# A minibinder against a bacterial Ig-like domain-containing protein

The target was a bacterial Ig-like domain-containing protein from Brevibacillus reuszeri.

Target sequence: MKMEKMLVTMLLATILTMGCSNPEPPALTNPSTYGELPSKGTEQDLQVEMSMPKKNYAAGTEKVSIEVKNHGSVQLLYGLAYQVEKREQGTWYAVPFQPNTAFVDIGIIVEPNHIRDEEMNLKMLDYPMTNGEYRIIKSFYLKGRELTLATYFTIGGETNANP

Starting binder sequence: MIRIKEYEEIIGDEFYIILDIKVDTPKVSIPYYRALMGGPLSEYNTPEKREKLRRQAREYAEEERKRYE

A model of the two together, with the target as the first chain:
């Protein structure tokens, strides 16, 4: 009589059903076209740093903030467009924007030794910003040259250890 | 306090609306930047196209004011 083997089988089925109750986010399907990206870079007289004053965000966060700093000797030119990527199993994937999202075609100029603060509205993304590692990607331009930087943050790394 | 000055300018063969944006702050690195909207003069060659661009510039300026209130 093998009652113990039937009991183990029943427990395994119970565990599987309990694990299926959480909805999974849509899978990200577009691998990044970038490799590792720096947060500070130099291209000729251009010297740029992207940073985030806060790098760890709670689940459900609707906005993140970055700083763009011009450490160079020339005017820094860039636009409002940005990309968001999420790291999945060692690979970066593009996080899609909501359908029909367009950035206003605005050029930003930041003078040498000045900064610009920028807020990113995560509700523009067609993705439930689940726990994980993320990066904001922006490109900067000088005389037909392009400098691409990222700044890195996490969602869900901050627990309720601070209630 | 945020201060925004609006200009219209032709630079080469391009038409721009320029917002000169300065933020008073105790920070060592003072936020000061310009926002440029426009492009080739041929794409902004009617009053209607220029007025649409002015509306976009003023919407952007209002959003910037809200960020620094």
């Amino acid at each position: 009589m093998k009652m113990e083997k039937m009991l183990v089988t029943m427990l395994l089925a119970t565990i599987l059903t309990m694990g299926c109750s959480n909805p999974e986010p849509p899978a990200l399907t577009n691998p990044s076209t970038y490799g590792e990206l720096p947060s500070k870079g130099t291209e000729q007289d251009l010297q740029v740093e992207m940073s985030m004053p806060k790098k760890n965000y709670a689940a459900g966060t609707e906005k993140v903030s970055i700083e763009v700093k011009n450490h160079g000797s020339v005017q820094l030119l860039y636009g409002l467009a940005y990309q968001v990527e999420k790291r999945e199993q060692g690979t970066w994937y593009a996080v899609p924007f909501q359908p029909n999202t367009a950035f206003v075609d605005i050029g930003i100029i930041v003078e040498p030794n000045h900064i610009r603060d920028e807020e990113m509205n995560l509700k523009m993304l067609d993705y439930p910003m689940t726990n994980g590692e993320y990066r904001i990607i922006k490109s900067f331009y000088l005389k037909g040259r392009e400098l691409t930087l990222a700044t890195y943050f996490t969602i869900g790394g901050e627990t309720n250890a601070n209630p | 306090m945020i201060r925004i000055k609006e200009y219209e300018e032709i630079i080469g063969d391009e038409f721009y609306i320029i917002l000169d944006i300065k933020v008073d702050t105790p920070k060592v690195s003072i936020p000061y930047y310009r926002a440029l909207m426009g492009g080739p003069l041929s794409e902004y060659n009617t009053p209607e196209k220029r007025e649409k661009l002015r509306r976009q510039a003023r919407e952007y300026a209002e959003e910037e004011r809200k960020r620094y209130e």

All structures and binding effects described here were predicted by computation, and none was measured.

## Round 1: E14N

The swap E14N, in the binder's second strand, was predicted to weaken binding relative to the starting design. E14 had made no consistent contact with the target, and the variant could not be placed reliably, so the contacts offered no explanation. The starting design was kept.

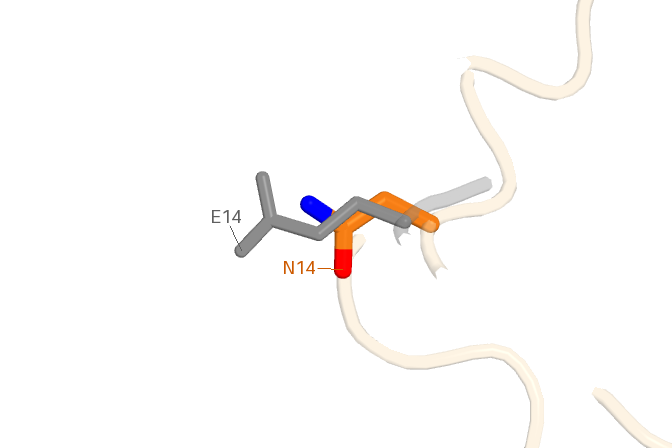
The E14N site, with the old side chain in gray and the new one in orange; target residues, blue in close-ups, are too distant to appear. The close-ups each come from a single predicted structure, whose polar contacts are dashed; the discussion ignores those that don't recur across predictions.

## Round 2: R34K

With R34K, in the third strand, the modelled interaction got much stronger, and this became the best design so far. Lysine kept the backbone hydrogen bond to target I109 and the salt bridge to target E111, giving up arginine's packing against I109. Nearby, binder Y32 gained a backbone hydrogen bond to E111 and binder I30 settled against target H114, while binder Y33 lost contact with target I108. The smaller charged group may have let the binder and target strands pair more closely.

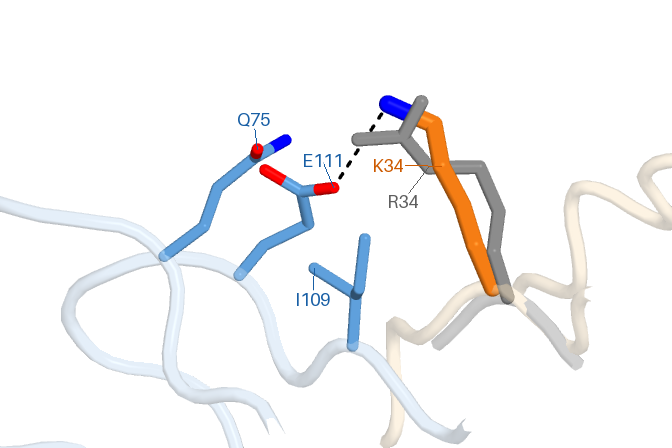
R34K beside target Q75, I109 and E111.

## Round 3: S29K

Adding S29K made the design more likely to bind, by the model, and it was carried forward with R34K. In the loop before the third strand, serine had rested against target I115. Lysine instead lay against target N113 and hydrogen-bonded to target H71. Binder K27 also gained salt bridges to target E67 and D117 and packing against I115. Reaching the patch around N113 plausibly helped to seat the loop.

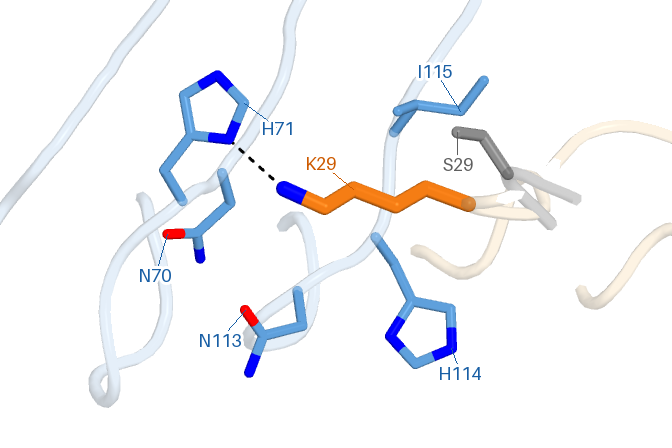
S29K with target N70, H71, N113, H114 and I115.

## Round 4: Y60W

Y60W, in the binder's helix, was predicted to weaken binding greatly compared with the best design so far. Tyrosine had touched target I106 and hydrogen-bonded to target R116. Tryptophan spread across target L80, V104, I106 and I108 but lost that bond, and binder K27 and K29 lost some of their contacts. The broader hydrophobic contact apparently could not make up for the missing link to R116 and the disturbed loop.

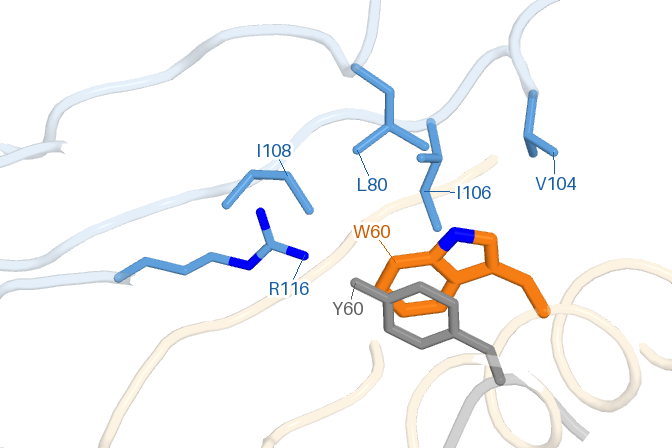
Y60W among target L80, V104, I106, I108 and R116.

## Round 5: E64R

The helix swap E64R left the design far less likely to bind, by the model. Glutamate had formed a salt bridge with target R116, and with arginine there was no dependable placement of the binder. The likely cause was an attraction turned into a repulsion, in a spot where binder R67 already put positive charge near R116.

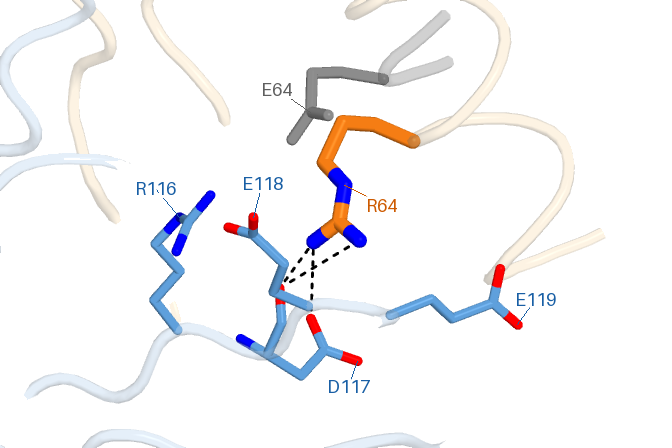
E64R near target R116, D117, E118 and E119.

## Round 6: P31F

The modelled interaction got much weaker with the loop swap P31F. Phenylalanine lay against target I115, as proline had. However, binder K27 lost its hold on target E67, I115 and D117, while R67 and Y68 of the binder's helix made new contacts with D117. Proline restricts the backbone, so it may have been holding the loop in a shape that the bulky replacement did not preserve.

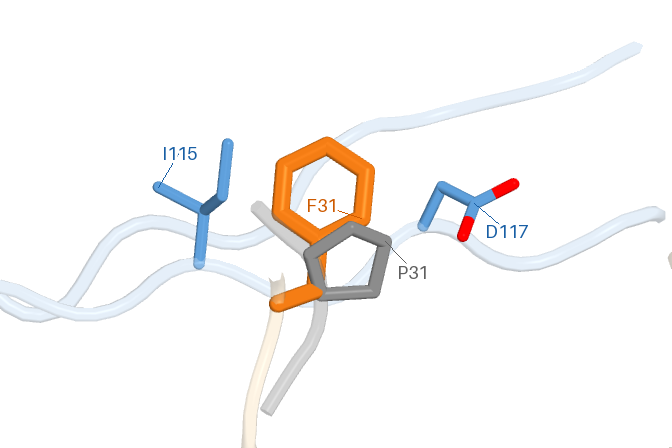
P31F with target I115 and D117, the old binder superimposed on the new pose.

## Round 7: I30S

I30S, in the same loop, was predicted to weaken binding sharply. Isoleucine had leaned against target H114 while its backbone hydrogen-bonded to target I115. Serine only grazed H114, the backbone bond disappeared, and binder K27 lost its contacts. A small polar side chain probably offered too little surface to hold this stretch against the target strand.

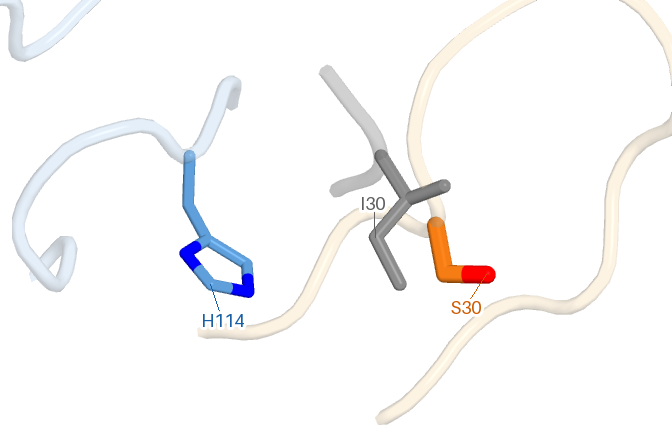
I30S next to target H114.

## Round 8: Y33W

By the model, Y33W in the third strand made the design less likely to bind. Tryptophan retained tyrosine's packing against target V110 and R116 and added target I108, with nothing lost elsewhere. The contacts therefore did not explain the decline, although the larger ring may have fitted less comfortably.

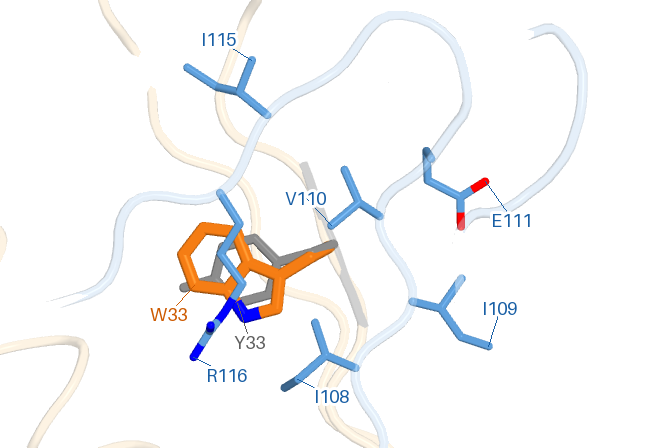
Y33W with nearby target residues, including I108, V110 and R116.

## Round 9: E64I

After the helix swap E64I, the modelled interaction was far weaker. Isoleucine could not replace glutamate's salt bridge to target R116, and the binder's position became uncertain. Since a neutral residue fared badly here, as arginine had, losing the negative charge seemed a better shared explanation than repulsion alone.

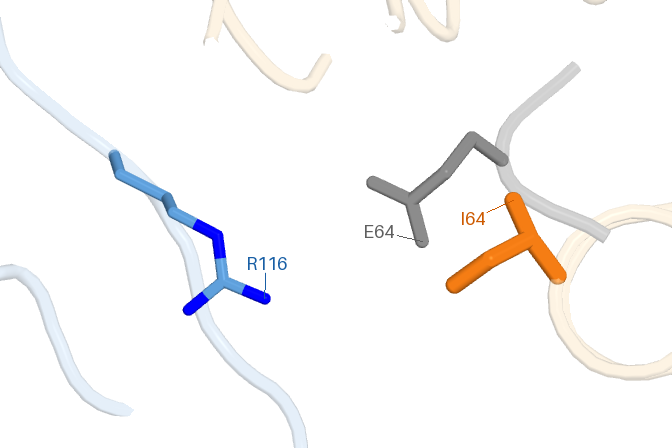
E64I opposite target R116.

## Round 10: K29R

K29R was predicted to weaken binding by a large margin. Arginine lay against target I115, as the original serine had, and gave up lysine's contacts with target H71 and N113. Binder R67 picked up a contact with target E119. Positive charge alone was evidently not enough at this loop position, and where the side chain settled seemed to matter more.

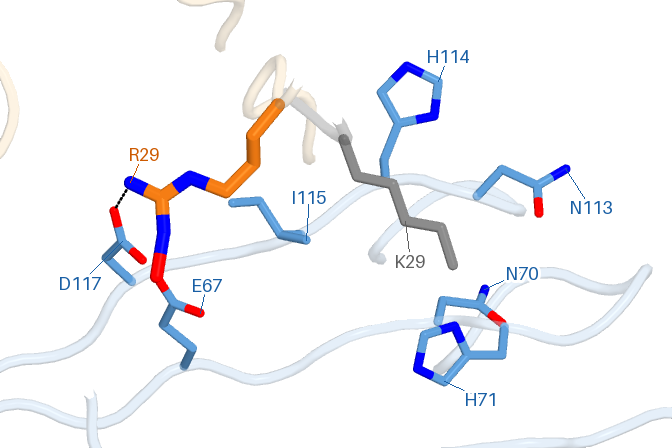
K29R with surrounding target residues, including H71, N113 and I115.

## Round 11: Y33Q

With Y33Q, the design became much less likely to bind, by the model. Tyrosine had covered target V110 and R116, whereas the glutamine variant gave no trustworthy arrangement to inspect. Together with the tryptophan result, this suggested that the site preferred an aromatic ring of moderate size, able to lie against both a valine and an arginine.

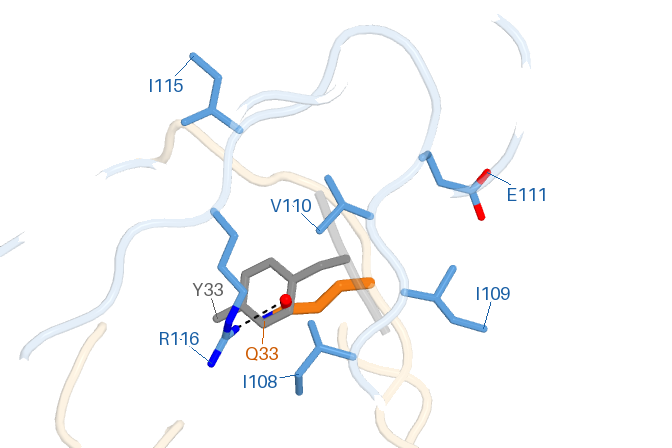
Y33Q facing target residues that include V110 and R116.

## Round 12: K29Y

K29Y left predicted binding about the same, and the best design so far kept its lysine. Tyrosine lost the hydrogen bond to target H71 but stayed against target N113 and added target K69 and I115. Contact with N113 thus distinguished lysine and tyrosine from serine and arginine, and may have been the useful feature. Binder K27 lost its contacts here too, so these were either dispensable or offset by the ring's packing.

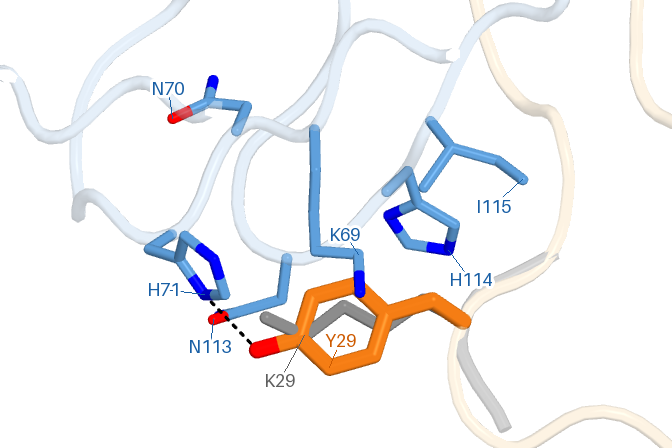
K29Y amid target residues including K69, H71, N113 and I115.

## Round 13: I30W

The loop swap I30W made the modelled interaction much weaker. Tryptophan touched target I115, but lost both isoleucine's backbone hydrogen bond to that residue and its packing against target H114. The neighboring binder residues K27 and K29 also shed contacts. The large ring probably could not sit against H114 while leaving the backbones paired.

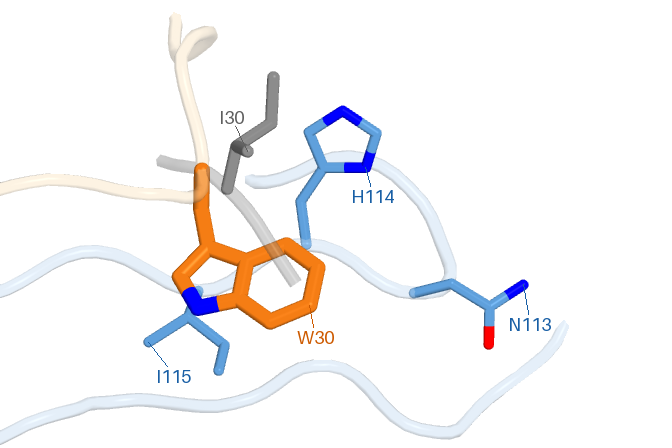
I30W alongside target N113, H114 and I115.

## Round 14: K34R

K34R, which restored the starting residue with K29 now present, was predicted to weaken binding greatly. Arginine kept the backbone hydrogen bond to target I109 but lacked the salt bridge to target E111, and binder K27 lost its contacts. Arginine had made that bridge in the starting design, so the bridge alone could not explain lysine's advantage in both settings. A better fit beside the paired strands remained a plausible reason.

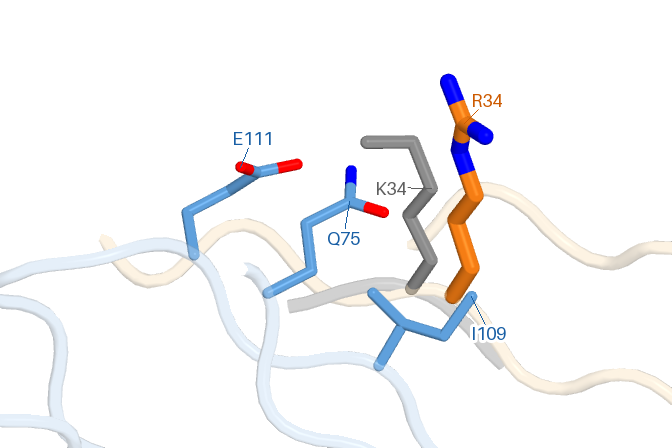
K34R with target Q75, I109 and E111.

## Round 15: I30L

I30L made binding far less likely, by the model. Leucine made only glancing contact with target H114 and lost the backbone hydrogen bond to target I115, and binder K27 again came away from its partners. Leucine matches isoleucine in size and is similarly hydrophobic, so the result pointed to shape. Isoleucine's branch next to the backbone may have suited both the packing and an extended chain.

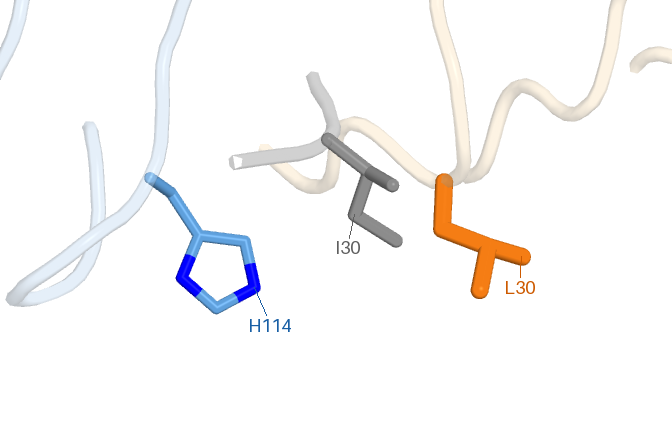
I30L beside target H114.

## Round 16: Y32F

The modelled interaction weakened sharply with Y32F, in the third strand. Tyrosine had made backbone hydrogen bonds to target E111 and I115 and rested against E111 and target H114. Phenylalanine kept only the E111 packing, and binder K27 and K29 lost contacts as well. The hydroxyl had no identified hydrogen-bond partner on the target, so it was unclear why its removal disturbed the backbone pairing.

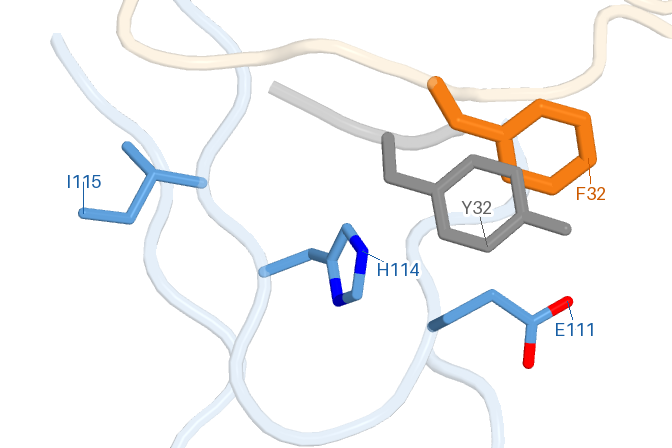
Y32F with target E111, H114 and I115.

## The final design and what this target wants

The best design overall came from round 3 and carried R34K and S29K. By the model, it was far more likely to bind than the starting design, and its interface was predicted with confidence.

Final binder sequence: MIRIKEYEEIIGDEFYIILDIKVDTPKVKIPYYKALMGGPLSEYNTPEKREKLRRQAREYAEEERKRYE

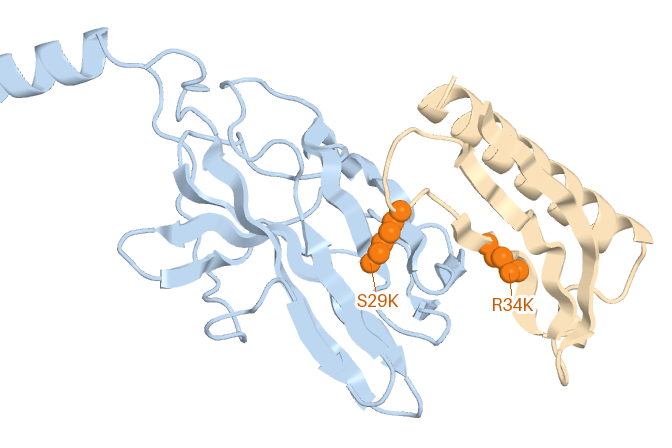
The final complex, with the target in pale blue, the binder in pale orange and the side chains changed by S29K and R34K as orange spheres.

The predictions favored a binder that paired its backbone with the target stretch from G107 to I115, through binder I30, Y32, K34 and L36. Side-chain shape appeared to sustain that pairing. The preferred binder residues were isoleucine at 30 against target H114, proline at 31, tyrosine at 32 and 33, and lysine at 34 facing target E111. Position 29 accepted lysine or tyrosine, both of which reached target N113.

On the helix, the predictions favored polar partners for target R116: a tyrosine at 60 to hydrogen-bond with it and a glutamate at 64 to meet its charge.

They argued against removing that charge, putting tryptophan at 30, 33 or 60, or replacing I30 with serine or Y33 with glutamine. Extra hydrophobic contact did not ensure stronger predicted binding, and even E14N, away from the interface, was unfavorable. Chemical similarity was no safeguard either, since K29R, I30L, Y32F and K34R were each predicted to weaken binding greatly.